The target is a heavy-metal-associated domain-containing protein from Sphingobacterium.

Target sequence: MNGIEEGMDIIIEVFKTNVDNHEDAHQIIDALSKLLNSIRVTIDLEDCDCVLRVEGKAFAAEEVITVLHLHGFDCELLI

Starting nanobody, numbered sequentially along the chain: QVQLQESGGGLVQAGGSLRLSCAASEHTEEIYTMGWFRQAPGKEREFVAAISKSGGRTYYADSVKGRFTISRDNAKRTQYLQMSSLKPEDTAVYYCAASRHIRIRRSAEEYDYWGQGTQVTVSS

Predicted complex (target, then binder):
Amino acid sequence: MNGIEEGMDIIIEVFKTNVDNHEDAHQIIDALSKLLNSIRVTIDLEDCDCVLRVEGKAFAAEEVITVLHLHGFDCELLI
Amino acid sequence: QVQLQESGGGLVQAGGSLRLSCAASEHTEEIYTMGWFRQAPGKEREFVAAISKSGGRTYYADSVKGRFTISRDNAKRTQYLQMSSLKPEDTAVYYCAASRHIRIRRSAEEYDYWGQGTQVTVSS
């Protein structure tokens, strides 16, 4: 019923990836956090698509995809 | 739907090289991981190599590491297995495989599409 949530200027983008272990996930989360300032990043290693969730303000999905590709991972935006 | 076709198999002397190719005929946008398996007579199908959609990740069975190289050309919808320093133990039918899972898989049950196989025979 309450359709308004705190943080309405915050966006969430979700990606399928092949980041499949904790060490690589830590590396990717660190890289994204340093590049994209003021974001929350999680990777669901139990998911079959290793879903990466990025929450924050004023970032582009292409920036996330570029970071993952630079580290040798696949990454596609989930729509 | 997706059809995979292997080529490049044949007879080669031990120590020789072969390059296998696998072309996908259509609808490759749903394909992420591609790989190779092999099956010798009387044996179970075994994992040989796999490559991620971008090519940034590759995996090899221990028995082929340093001798085989997997690659892919997404524009041509084709993957390749360069086999070098071949041994008689490499004799098998080689199968191209593809998966709809972005996560790389090493067991045959995780692959959705399969080619018909190409024979590789390595003689002494």

Every structure and binding outcome here comes from computation, not experiment.

The first step changes the nanobody's G to S at position 56 and R to M at 57, both in CDR2, and R to H at 103 in CDR3. It is predicted to bind far worse than the starting design, our incumbent, and has no reliable pose. In the incumbent, R57 forms a salt bridge with target D24, and R103 hydrogen-bonds to the target backbone at D20, L45 and D47. Methionine lacks the charge and histidine the reach, which may explain the loss.

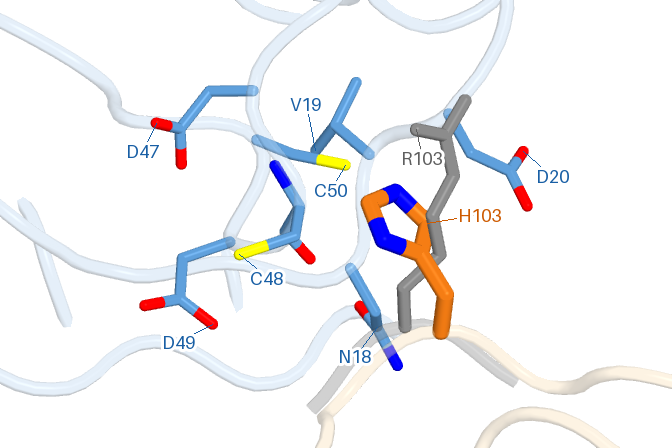
R to H at 103, overlaid on the earlier pose near target D20, D47 and C50, with the old side chain gray, the new orange and the target blue. Throughout, dashed lines are the polar contacts of just the one model drawn; the text goes by what most predictions agree on, which may be fewer bonds.

Next come Y to R at position 32 in CDR1, I to E at 102 in CDR3, and R to H at 103. This also scores far below the incumbent, without a dependable pose. The original Y32 hydrogen-bonds to target K16 and E76, while I102 rests against target K16, T17, D49 and D74. Glutamate may be unwelcome between those aspartates.

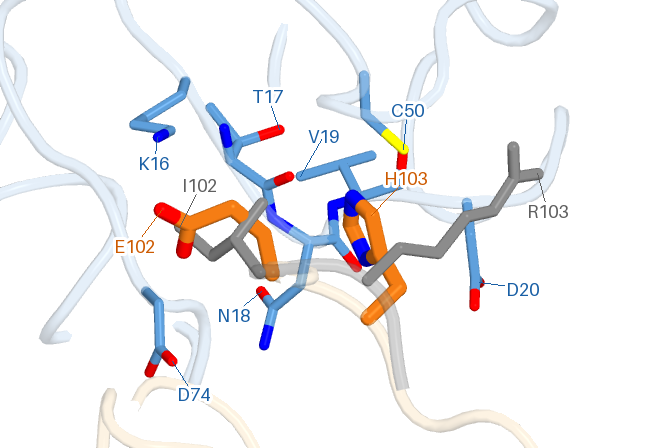
R to H at 103 and I to E at 102, overlaid on the earlier pose near target K16, D20 and D74.

Now take G to Y at position 56, I to H at 102 and R to Y at 103. The substitutions are expected to hurt badly. The pose is uncertain, but rings may fit poorly where isoleucine and a flexible arginine lie.

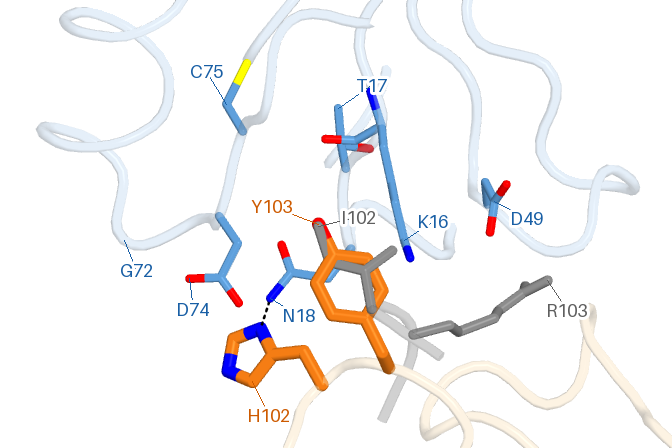
R to Y at 103 and I to H at 102, with target K16, D49 and D74.

With S to A at position 52, G to S at 56 and R to K at 103, predicted binding is about unchanged, and the incumbent stays. The nanobody's S56 adds hydrogen bonds to target D74 and the G72 backbone, while A52, like the serine, hardly makes contact. Of arginine's three backbone partners, K103 keeps only target L45, so gains and losses may cancel.

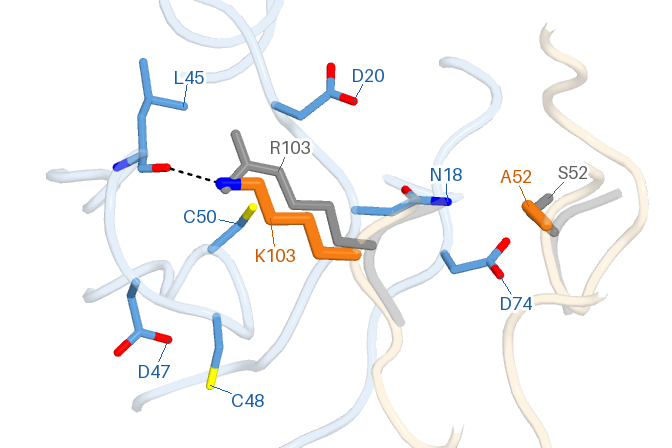
R to K at 103 and S to A at 52, with target L45, C50 and D74.

The next step combines S to P at position 52, S to A at 54, R to F at 57 and I to Q at 102. It comes out far behind in the prediction, with no settled pose. Alanine lacks the hydroxyl that bonds to target D74, and proline could distort CDR2, but neither is tested alone.

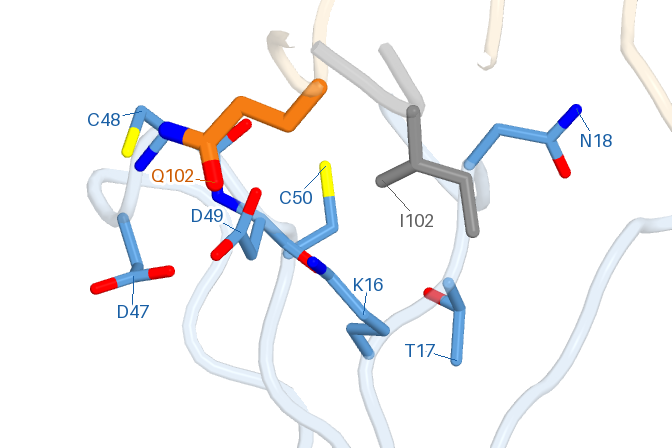
I to Q at 102, overlaid on the earlier pose near target K16, T17 and D49.

Changing K to N at position 53, S to K at 54 and R to S at 103 is predicted to impair binding. No trustworthy pose emerges. Asparagine cannot reproduce K53's salt bridge to target E76, and serine is probably too short to replace R103.

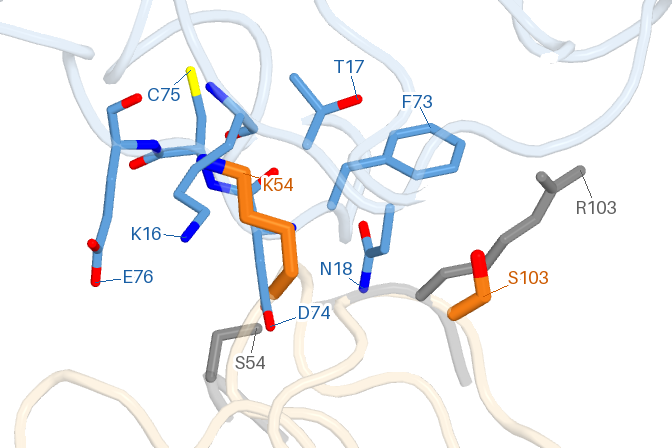
R to S at 103 and S to K at 54, overlaid on the earlier pose near target N18, D74 and E76.

Y to V at position 32, K to L at 53 and G to I at 56 together score below the incumbent. The placement is again uncertain. Both side chains that bond to target E76 become nonpolar, and position 32 loses its ring, either of which could matter.

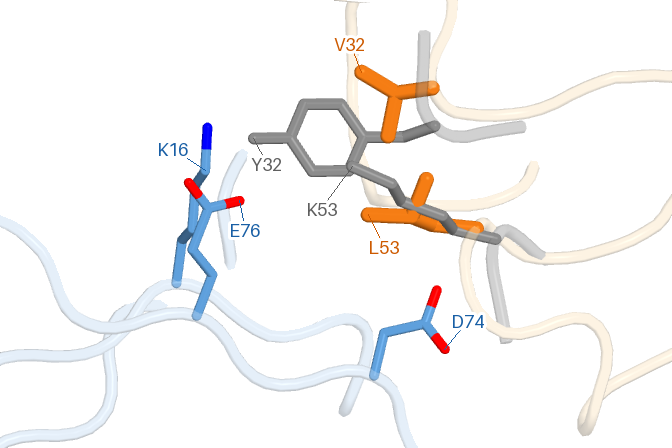
K to L at 53 and Y to V at 32, with target K16, D74 and E76.

Then we have E to R at position 30, R to T at 57 and R to K at 103. The variant is predicted to bind worse and lacks a reliable pose. The nanobody's E30 has no steady target contact, and K103 was tolerated in another combination, so the contacts leave the cause open.

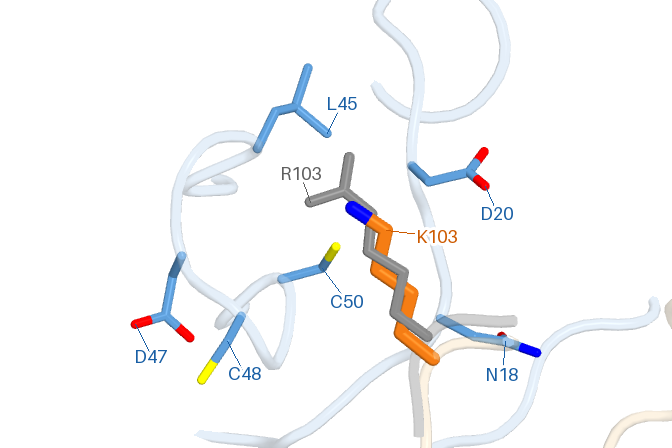
R to K at 103, with target D20, L45 and D47.

Now consider Y to W at position 32 with R to V at 57. The pair comes out ahead in the prediction and becomes the incumbent. Tryptophan gives up tyrosine's hydrogen bonds but covers target D74 as well as K16 and E76. Valine keeps contact with target F73 while losing the D24 salt bridge. Elsewhere, the nanobody's K53 loses its bridge to target E76, R103 gains contact with N18, and R105 bonds to the C48 backbone. Broader surface contact may outweigh the lost polar bonds.

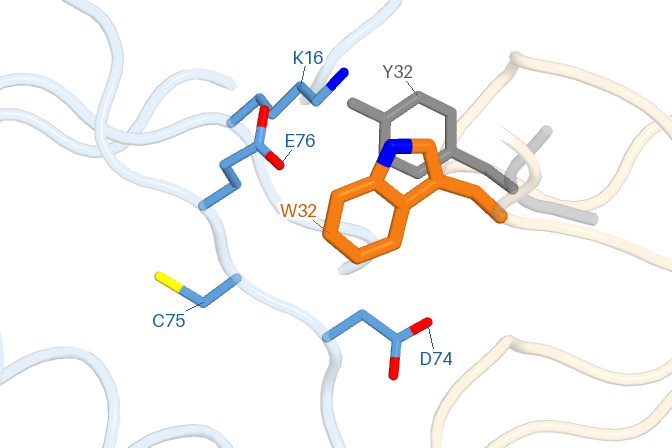
Y to W at 32, with target K16, D74 and E76.

A single substitution follows, Y to R at position 59 in CDR2. It is predicted to improve binding and is carried forward. The tyrosine has no steady partner, whereas arginine forms a salt bridge with target D20, the likely source of the gain.

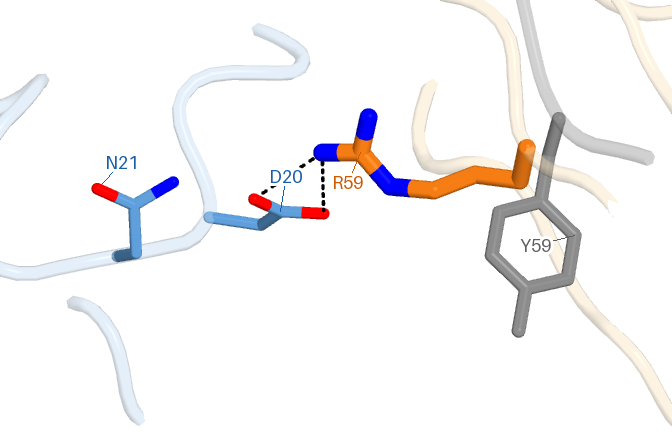
Y to R at 59, with target D20 and N21.

S to G at position 52, K to R at 53 and V to N at 57 are expected to help, and all enter the incumbent. G52 remains peripheral, and R53 keeps the backbone bond to target D74. The clearest change is at N57, which retains target F73 and adds hydrogen bonds to the backbone of N18 and G72, though the credit cannot be divided.

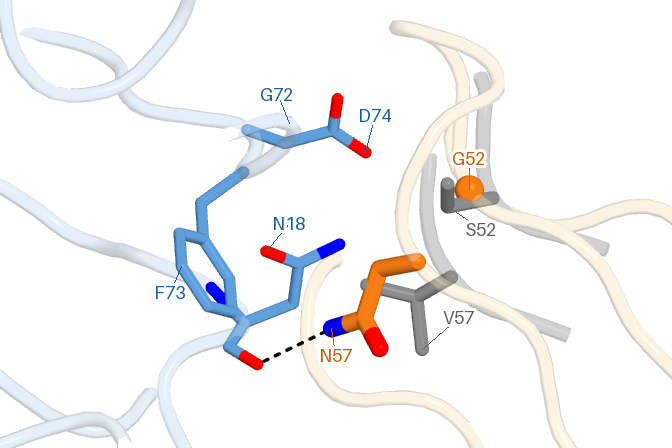
V to N at 57 and S to G at 52, with target N18, G72 and F73.

The following step makes G to N at position 52, N to R at 57, I to L at 104 and R to H at 105. It is predicted to bind far worse. Yet N52 gains bonds to target G72 and D74, and R57 restores the D24 bridge. Against that, position 57 loses its bonds to target N18 and G72, H105 loses C48, and W32 loses K16, while L104 stays marginal. New hydrogen bonds are no guarantee of a better prediction.

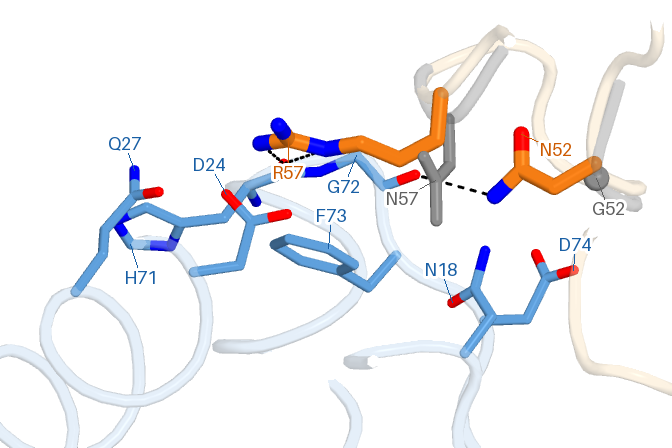
N to R at 57 and G to N at 52, with target D24, G72 and D74.

We turn to G to S at position 52, S to R at 54, N to V at 57 and R to F at 105. This set scores above the incumbent and replaces it. R54 keeps the backbone bond to target D74 and lies along both D74 and the helix residue H69. F105 trades a hydrogen bond for close contact with target C48, V57 retains only F73, and S52 contributes little contact. Added surface contact again seems to compensate for fewer polar bonds.

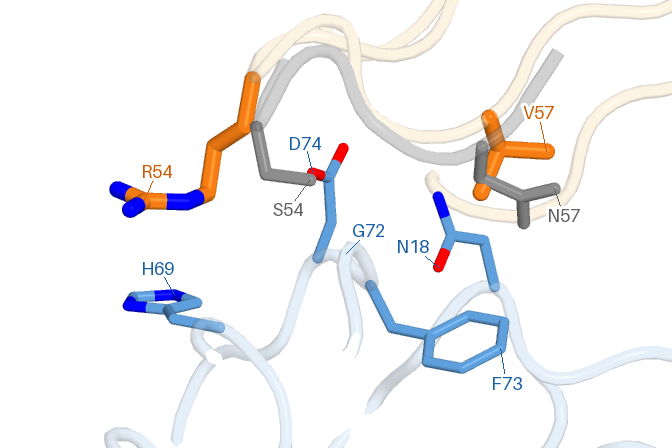
S to R at 54 and N to V at 57, with target H69, F73 and D74.

W to R at position 32 with R to Y at 54 falls far behind in the prediction. R32 bridges to target E76 but gives up tryptophan's broad coverage. Y54 touches target H69 and G72 through D74, yet loses the D74 backbone bond. So does the nanobody's R53, which forms a salt bridge there instead, while I102 loses target D49 and C75. The new bonds apparently cannot repay this rearrangement.

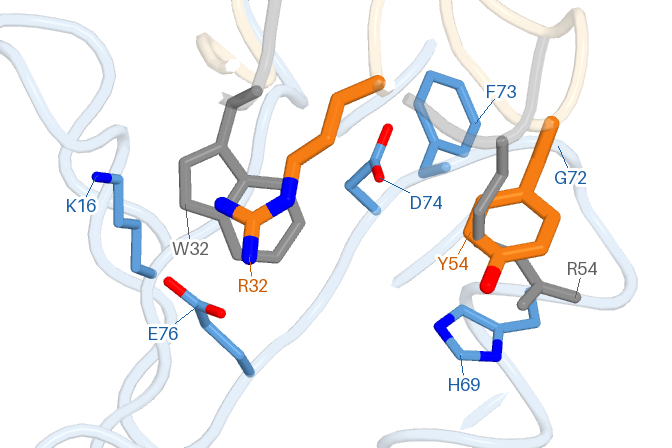
R to Y at 54 and W to R at 32, with target K16, H69, D74 and E76.

Next are four reversions: R to S at position 54, V to R at 57, R to Y at 59 and F to R at 105. They are expected to hurt considerably. The starting bonds to target D74 and D24 return, and R105 bonds to the C48 backbone. However, contact with target H69 disappears, and the D20 salt bridge becomes a neutral hydrogen bond, both plausible costs.

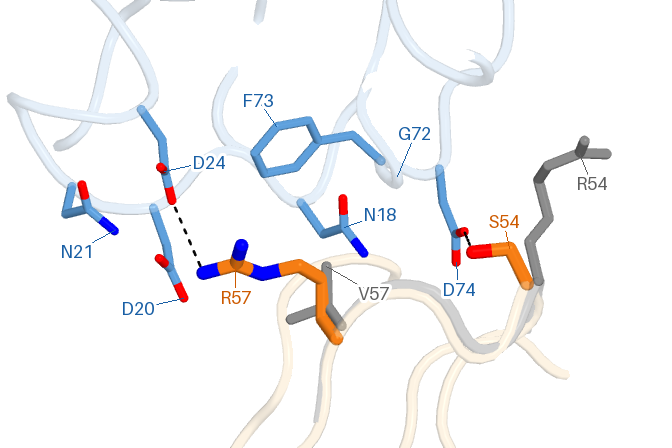
V to R at 57 and R to S at 54, with target D24, F73 and D74.

With W to Y at position 32, R to S at 54 and R to Y at 59, the design scores far below the incumbent. Y32 recovers its hydrogen bonds to target K16 and E76 but no longer covers D74. S54 loses target H69 and the D74 backbone bond, Y59 only hydrogen-bonds to D20, and I102 loses C75. Any of these could contribute.

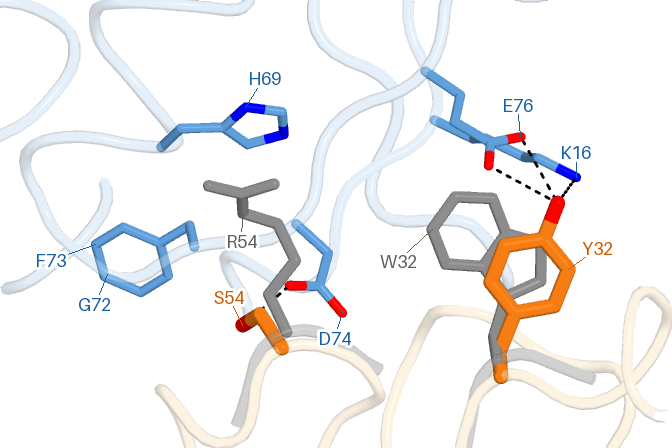
W to Y at 32 and R to S at 54, with target K16, H69 and D74.

On its own, W to F at position 32 is predicted to impair binding severely. Phenylalanine still meets target K16 and E76 but misses D74, and a new salt bridge from the nanobody's R53 to E76 does not rescue it. Tryptophan's larger ring therefore seems to matter.

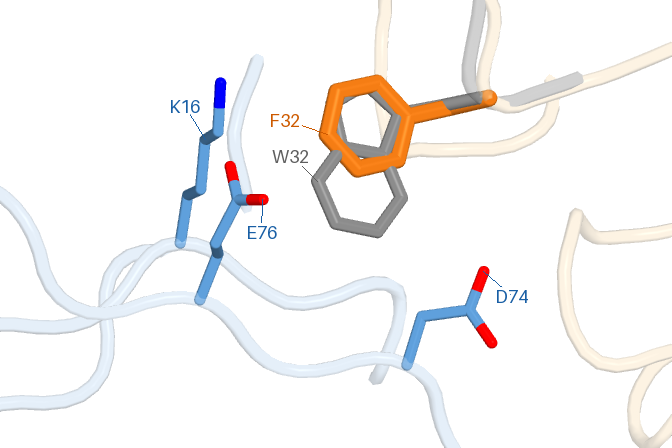
W to F at 32, with target K16, D74 and E76.

The best design is the incumbent carrying W32, R53, R54, V57, R59 and F105. It has a confidently modelled interface and is predicted to bind far better than the start.

Its sequence is: QVQLQESGGGLVQAGGSLRLSCAASEHTEEIWTMGWFRQAPGKEREFVAAISRRGGVTRYADSVKGRFTISRDNAKRTQYLQMSSLKPEDTAVYYCAASRHIRIFRSAEEYDYWGQGTQVTVSS

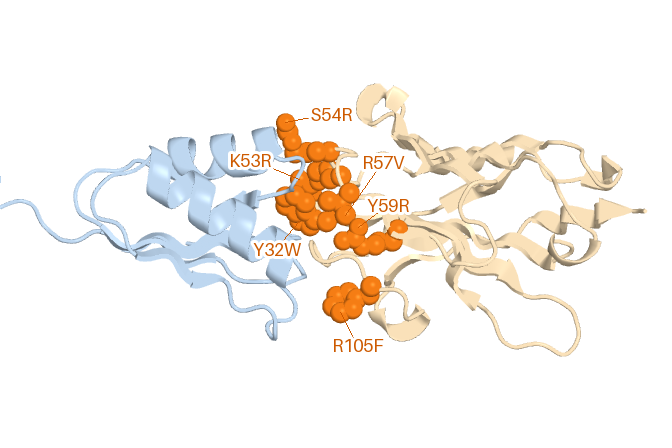
The final complex, with the target pale blue, the nanobody pale orange and side chains that differ from the start as orange spheres.

So what does this target want? The predictions favor tryptophan at nanobody position 32, spanning target K16, D74 and E76, and arginine at 59, pairing with D20. Single substitutions support both.

The remaining preferences rest on combined changes. In CDR2, the predictions favor backbone bonds from 53 and 54 to target D74, a long arginine at 54 reaching H69, and valine or asparagine at 57 against F73. In CDR3, they favor I102 against the target's K16, T17, D49, D74 and C75, R103 bonding to the L45 and D47 backbone, and F105 against C48.

They argue against smaller rings at 32, polar replacements at 102, and short or aromatic residues at 103. Although the site is acidic, they also discourage chasing salt bridges to target D24 or E76 at the expense of a close fit.